Editing a nanobody against an anti-sigma factor antagonist

The target is an anti-sigma factor antagonist from Desulfovibrionaceae, possibly a single domain of the protein.

Target sequence: MELIVTTTGPVTVLKIDGRLDSGSSKELEDKVMGVVTGGATKVVMDFGGVDYINSSGLRVLLMAFQHLKRGGGMLHLCDIKDYMREVFEISGYNELFPIFPDQAQAVAGFKG

Starting nanobody: EVQLVESGGGLVQAGDSLRLSCTASGRTISRRNIAWFRQAPGKEREFVSVILVKFGIADYADSVRGRFSISADSAKNTVYLQMNSLKPEDTAVYYCAVITGFGFLPSSTEELATHWGQGTQVTVSS

Predicted starting complex, target first:
């Protein structure tokens, strides 16, 4: 798994490339928790390069959501592929997270 | 209407293994989320494990992680809970349930349940 962190104004963007298995999900958890505890409140996760997720990956997304909401922030998702879209639909995650077609729209979603 | 029947419970010694089954009738489980819960005497019902049957994606309570394994056989319309390295603290009535989402939130998973089995007793002696 490759993870690229960028900042666009007040928004932190995490672009994820590869599989979210038990090992790579730990890496994602450490990064996103570091960003959130460091003060980020507007976070975008781009799933354009993700074609697999297990329970560890789903748990990290939920933990990030909970921490952001507790701090008055929000997590936006974007670029969800067919496999991930179906996982999110069956798991009910599409009801928890604002999902956008791409990064630009996910970032713009914070402005209203 | 879906009906769930648990089986495979019994009396075992600490360190033993058991496999519980949750068989559904009336509807298929292939696109459903099935969870196991347990209730010890005098305690509240607690989450044990959950599976998204279609994808085989599973999660566990911390108290059983690494010891229990959940799986599904869609052809038999059955979910299994393999319980290894059993402890006296695992003594409980075990229930399976259909849940309407995949709630990894510990405090909300039971509230997502729409259908419950009648339960099967597991007793682990020291």
């Amino acid at each position: 798994m490759e993870l690229i962190v960028t900042t666009t104004g007040p928004v932190t963007v995490l672009k994820i490339d590869g599989r979210l298995d038990s090992g790579s999900s730990k890496e994602l958890e450490d990064k996103v928790m570091g960003v959130v505890t460091g003060g980020a409140t507007k976070v975008v996760m781009d799933f354009g390069g993700v074609d697999y997720i297990n329970s560890s990956g789903l748990r990290v997304l939920l933990m990030a959501f909970q921490h952001l909401k507790r701090g008055g922030g929000m997590l936006h998702l974007c670029d969800i592929k067919d496999y991930m879209r179906e996982v999110f639909e069956i798991s009910g995650y599409n009801e928890l997270f604002p999902i956008f077609p791409d990064q630009a729209q996910a970032v713009a979603g914070f402005k209203g | 209407e879906v009906q769930l029947v648990e089986s495979g419970g019994g009396l075992v010694q600490a360190g033993d293994s058991l496999r519980l089954s949750c068989t559904a009738s009336g509807r298929t489980i292939s696109r459903r989320n099935i969870a196991w819960f347990r209730q010890a005497p005098g305690k509240e019902r607690e989450f044990v494990s959950v599976i998204l049957v279609k994808f085989g994606i599973a999660d566990y309570a911390d108290s059983v992680r690494g010891r229990f394994s959940i799986s599904a056989d869609s052809a038999k319309n059955t979910v299994y809970l393999q319980m290894n390295s059993l402890k006296p603290e695992d003594t409980a009535v075990y229930y399976c349930a259909v849940i309407t989402g995949f709630g990894f939130l510990p405090s909300s998973t039971e509230e997502l349940a729409t259908h419950w089995g009648q339960g099967t007793q597991v007793t682990v002696s020291s």

The site spans helical target residues S55, L58, R59, L62, Q66, Y83, E86, V87, E89, I90 and S91, and loop residues I53, N54, G92, Y93 and L96. Both chains are numbered sequentially, without an antibody scheme, and every edit is to the nanobody. All structures and effects on binding are computed predictions, not measurements. Each variant is compared with the working design, the best so far.

1. What does N33Q/I57M, in CDR1 and CDR2, do to a starting design with no reliable pose? The variant is expected to be a stronger binder and becomes the working design. Q33 hydrogen-bonds to the target backbone at I90 and S91, while M57 packs against target N54, S55, L58 and V87. Longer reach may help either residue, but their effects cannot be separated.

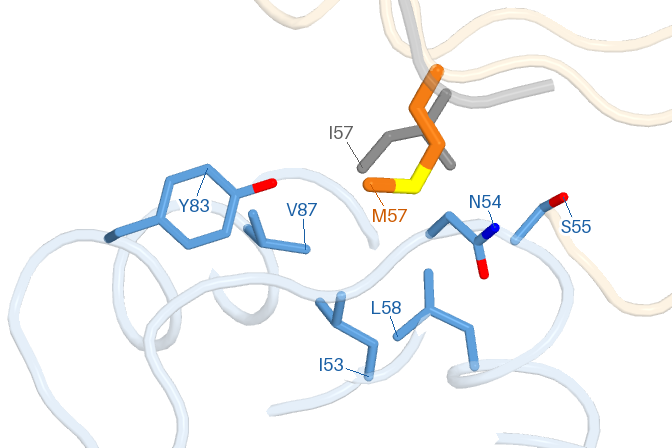
I57M beside target N54, S55, L58 and V87, with the old side chain gray, the new one orange and target residues blue. Each close-up shows one of several predicted models, with close polar atoms joined by dashes; the text follows the consensus of the predictions, so the two can differ.

2. CDR2's K54 forms a salt bridge with target E86 and rests on I90, so what follows from K54N? A much weaker binder is expected, with no dependable pose. Asparagine is short and neutral, and probably replaces neither interaction.

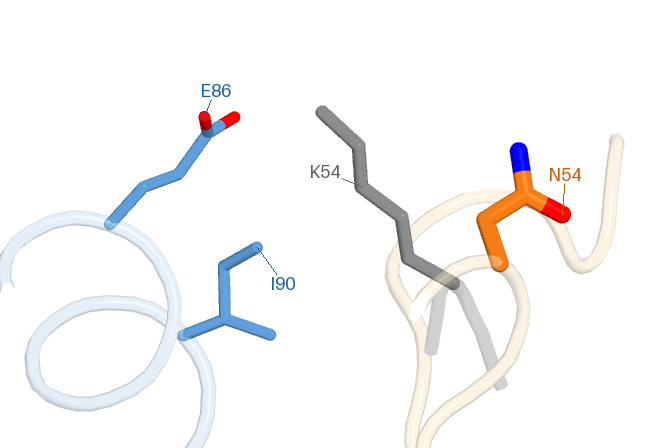
K54N near target E86 and I90.

3. How does G101D fare, where CDR3's glycine grazes target S91 and G92? It is expected to be a far weaker binder, and its placement is uncertain. This spot may need glycine's small size or backbone freedom.

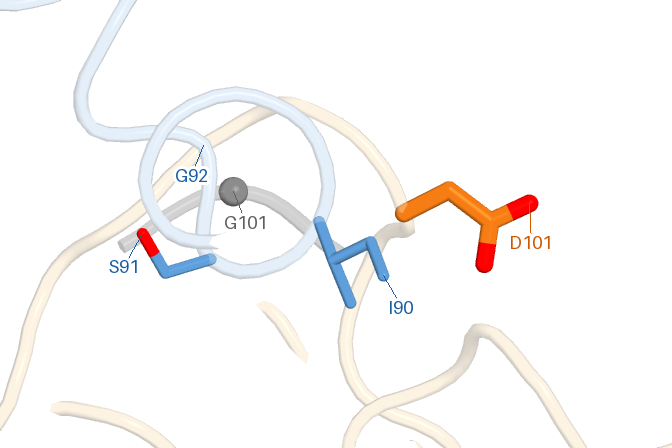
G101D overlaid on the earlier pose, near target I90, S91 and G92.

4. What about D59Y/F102Y/L105F? CDR2's D59 touches target S55 and pairs with R59; in CDR3, F102 lies against target G92, Y93, E95 and L96, and L105 against L62. The variant is expected to be a much weaker binder and has no reliable pose. Removing the salt bridge could contribute, but no single edit can be blamed.

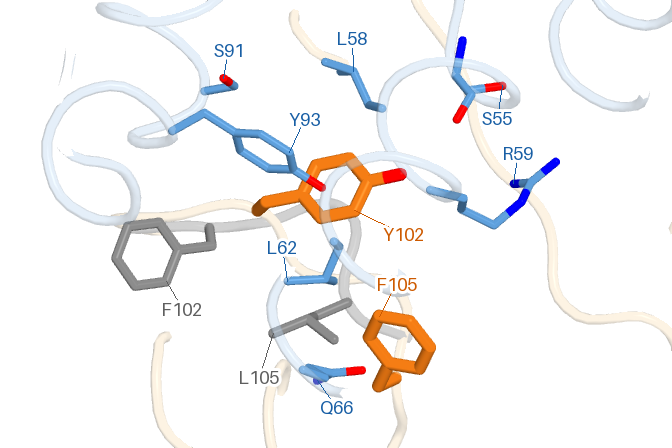
F102Y/L105F overlaid on the earlier pose, near target R59, L62 and Y93.

5. What happens when F102P alone replaces the ring lying on target G92, Y93, E95 and L96? A stronger binder is expected, and the edit is kept. P102 packs on just Y93 and L96. Proline restricts the backbone, so a better-shaped CDR3 may outweigh the smaller contact area.

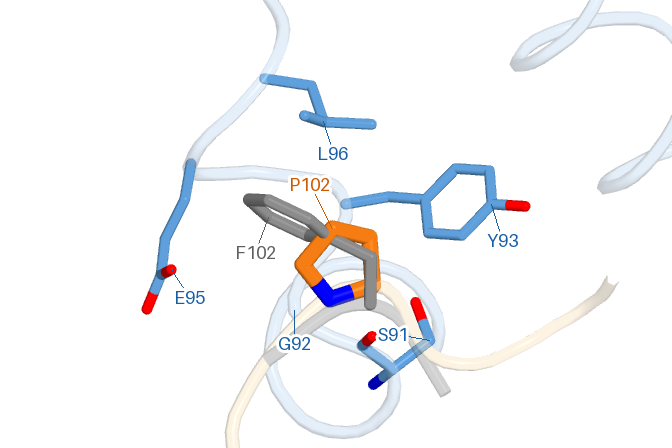
F102P beside target G92, Y93, E95 and L96.

6. L105 now only brushes target R59 and L62; does L105H matter? The variant is expected to bind about equally well and is not kept. H105 settles against L62, suggesting an edge position with some tolerance for polarity.

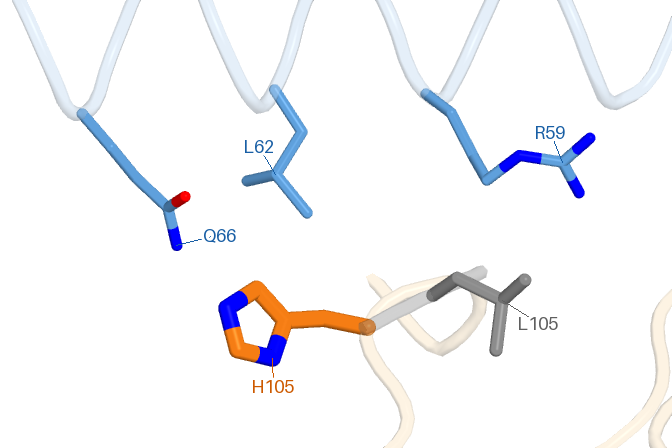
L105H near target R59, L62 and Q66.

7. How does K54T compare with the lysine that touches target I90 and pairs with E86? It is expected to be a weaker binder. Threonine retains the I90 contact but loses E86. Both replacements tried here remove the positive charge, which points to the salt bridge as important.

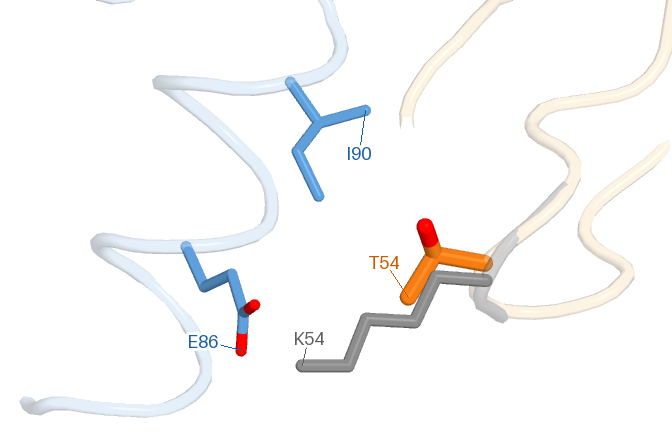
K54T beside target E86 and I90.

8. CDR3's G103 barely meets target S91, so what does G103L bring? The variant is expected to be a stronger binder and becomes the working design. L103 packs on S91, and its backbone hydrogen-bonds to S91's backbone and to Y93. Nanobody F104 gains contact with target R59, and nanobody R65 no longer sits near that like charge, though Q33's packing on S91 and A58's bond to target S55 disappear. Leucine may seat the loop better.

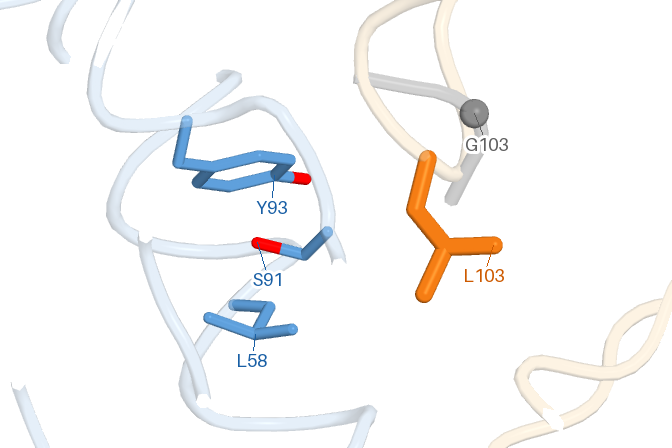
G103L among target L58, S91 and Y93.

9. Does S30N register, at a CDR1 position with no lasting target contact? Predicted binding is essentially unchanged, and the edit is set aside. N30 also stays clear of the target. Neighboring R31 gains a salt bridge to target E89, without evident benefit.

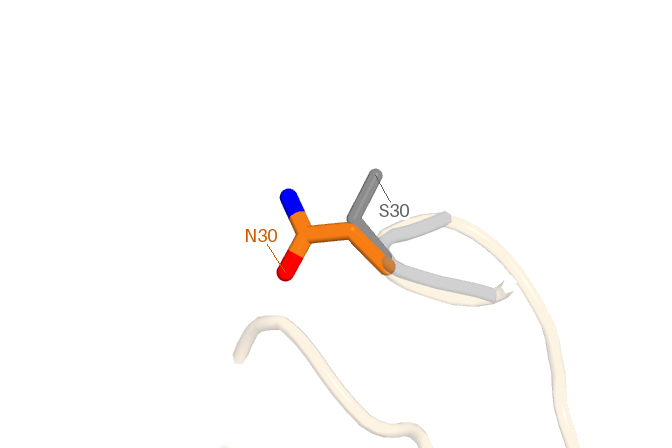
S30N, with no target residue close enough to draw.

10. What comes of Q33N/P102F/L103D? Q33 bonds to the target backbone at I90 and S91, P102 now touches G92, Y93 and L96, and L103 bonds to S91 and Y93. A far weaker binder is expected, with no trustworthy pose. The edits shorten a hydrogen-bond donor, free the backbone and put charge near hydrophobic residues; any could be responsible.

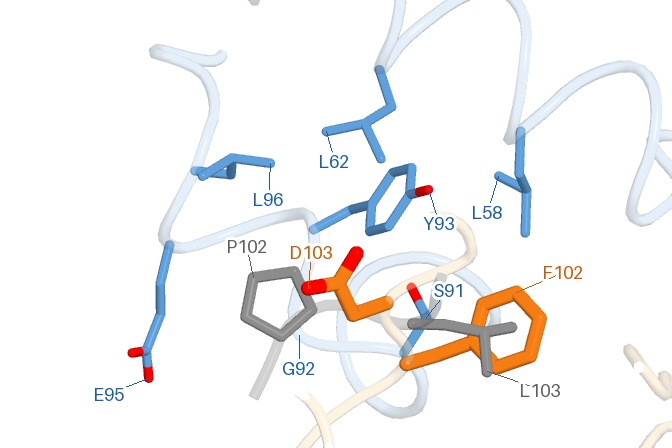
P102F/L103D near target L58, S91, Y93 and L96.

11. What does G101Q do to the glycine skimming target S91 and G92? The variant is expected to be a weaker binder. Q101 hardly touches S91, and both Q33's bond to target I90 and L103's backbone bond to S91 vanish, although CDR2 regains contacts with target S55. As with aspartate, adding a side chain seems to disturb the loop.

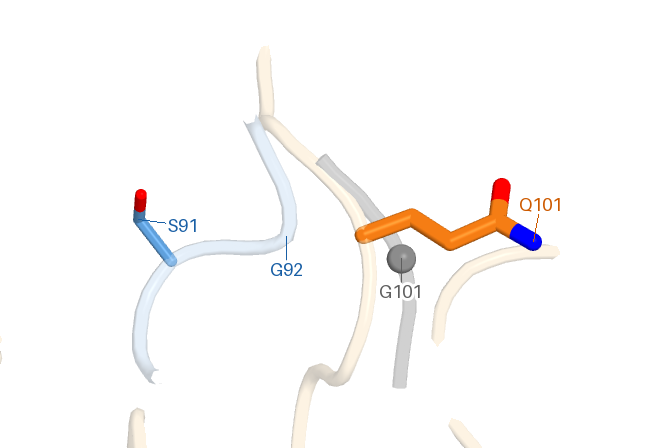
G101Q beside target S91 and G92.

12. CDR3's F104 covers target S55, L58 and R59; how does F104L do? It is expected to be a weaker binder. Leucine touches the same residues, so the contacts alone do not explain this. A broad, flat ring may simply fit better.

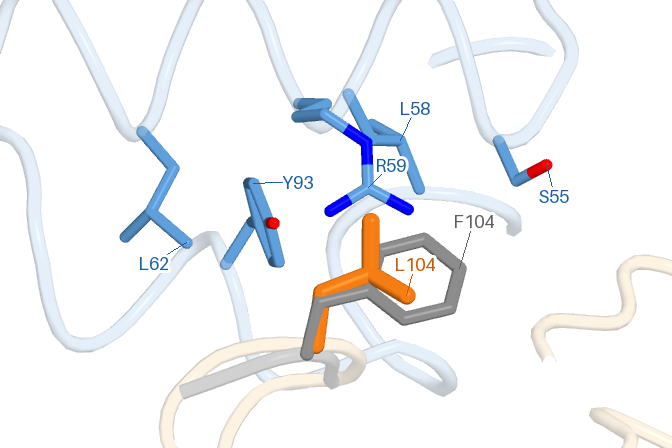
F104L against target S55, L58 and R59.

13. What is the effect of R31N, where CDR1's arginine pairs with target E86 and lies on I90? A weaker binder is expected. N31 keeps only the I90 contact, and nanobody R65 comes near target R59. As at position 54, losing a positive partner for E86 is the likely cost.

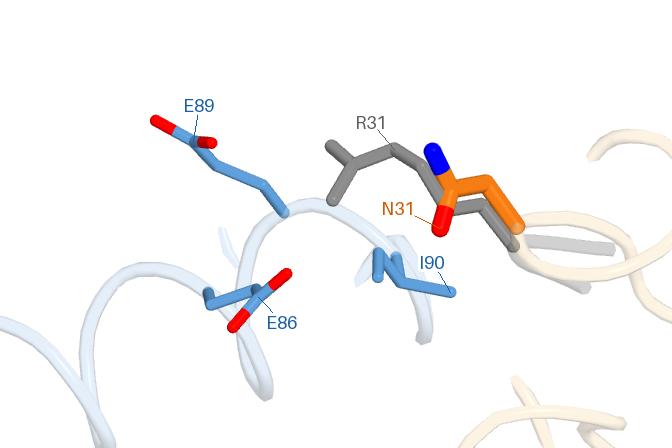
R31N near target E86, E89 and I90.

14. How does L103F fare in place of the leucine that packs on target S91 and bonds to S91 and Y93? It is expected to be a weaker binder. F103 only grazes S91, and both backbone bonds are gone. The ring is probably too bulky to let the loop lie close.

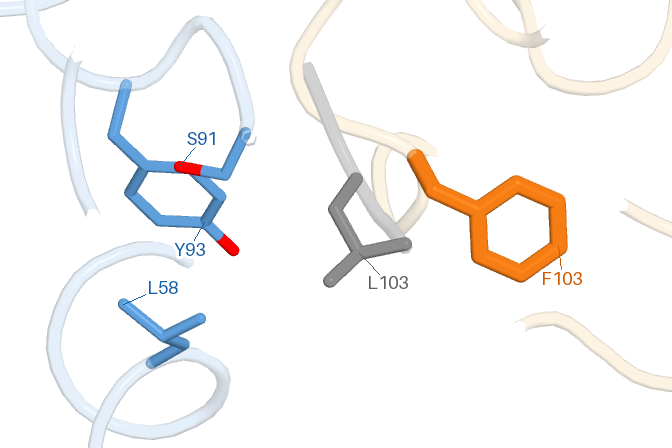
L103F among target L58, S91 and Y93.

15. And F104S, at the ring covering target S55, L58 and R59? The variant is expected to be a much weaker binder. S104 just brushes target L62, while M57 loses target L58 and L103 loses its packing and backbone bond with S91. Serine fares worse than leucine did, suggesting that hydrophobic bulk here supports neighboring contacts too.

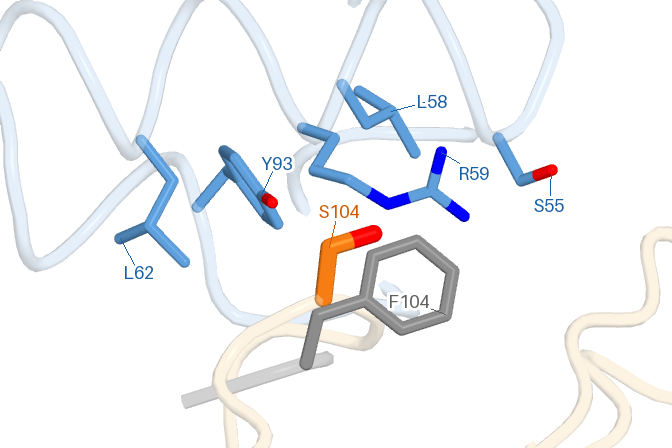
F104S near target S55, L58, R59 and L62.

16. What does S30N/I99L/T109L do, when none of these CDR1 and CDR3 residues steadily touches the target? A stronger binder is expected, and all three edits are kept. The new residues make no steady contact either. R31 gains a salt bridge to target E89, and A58 and D59 regain target S55, while P102 and L103 lose some packing. Indirect loop reshaping is plausible; S30N alone made no difference, but no single edit can be credited.

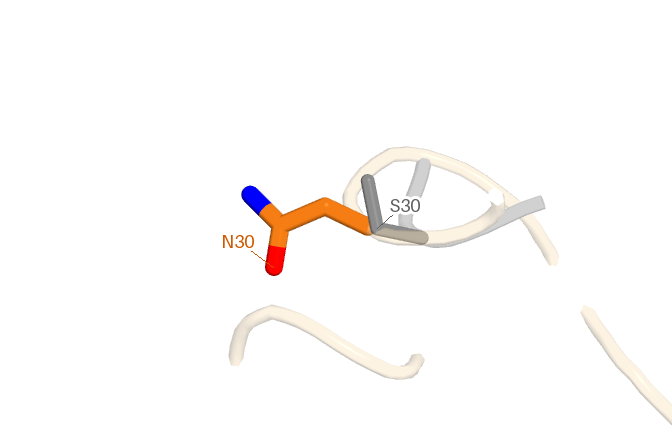
S30N, with no target residue near enough to appear.

17. With P102 now touching only target Y93, what does P102F do? The variant is expected to be a far weaker binder. F102 spreads over target G92, Y93, E95 and L96, so wider contact does not help. As in variant 5, proline's effect on loop shape probably matters more.

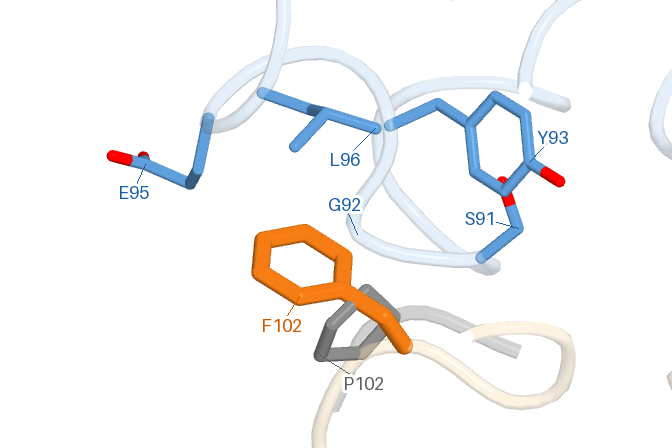
P102F beside target G92, Y93, E95 and L96.

The best design is variant 16, carrying S30N/N33Q/I57M/I99L/F102P/G103L/T109L. It is expected to be a far stronger binder than the start, and its interface is modelled with confidence.

Final nanobody: EVQLVESGGGLVQAGDSLRLSCTASGRTINRRQIAWFRQAPGKEREFVSVILVKFGMADYADSVRGRFSISADSAKNTVYLQMNSLKPEDTAVYYCAVLTGPLFLPSSLEELATHWGQGTQVTVSS

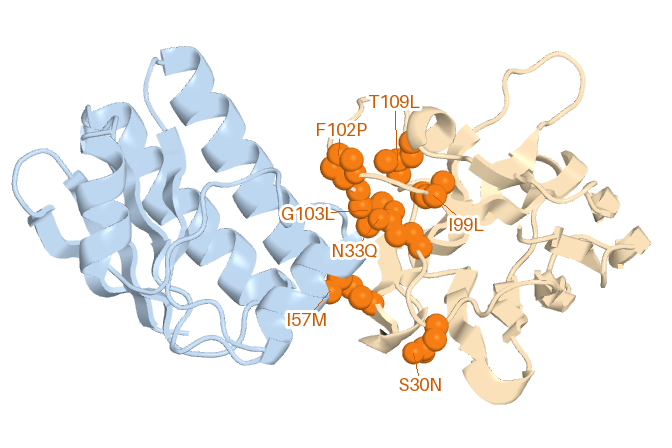
The final complex, with the target pale blue, the nanobody pale orange and side chains that differ from the start as orange spheres.

The predictions favor long, positive side chains at nanobody positions 31 and 54, facing the target's acidic E86 and, for R31, E89. Beside them, L52 and F55 cover target I90, and Q33 bonds to the backbone of I90 and S91. M57 packs on the target from I53 to S55 and at L58, and D59 pairs with target R59. These last five residues are never tested alone, so their roles are less certain.

In CDR3, the predictions favor glycine at 101, proline at 102, leucine at 103 with its backbone bonded to target S91 and Y93, and phenylalanine at 104 over target S55 and R59. Positions 30 and 105 each tolerate the single edit tried. The changes to avoid are neutralizing 31 or 54, adding a side chain at 101, placing phenylalanine at 102 or 103, and shrinking 104.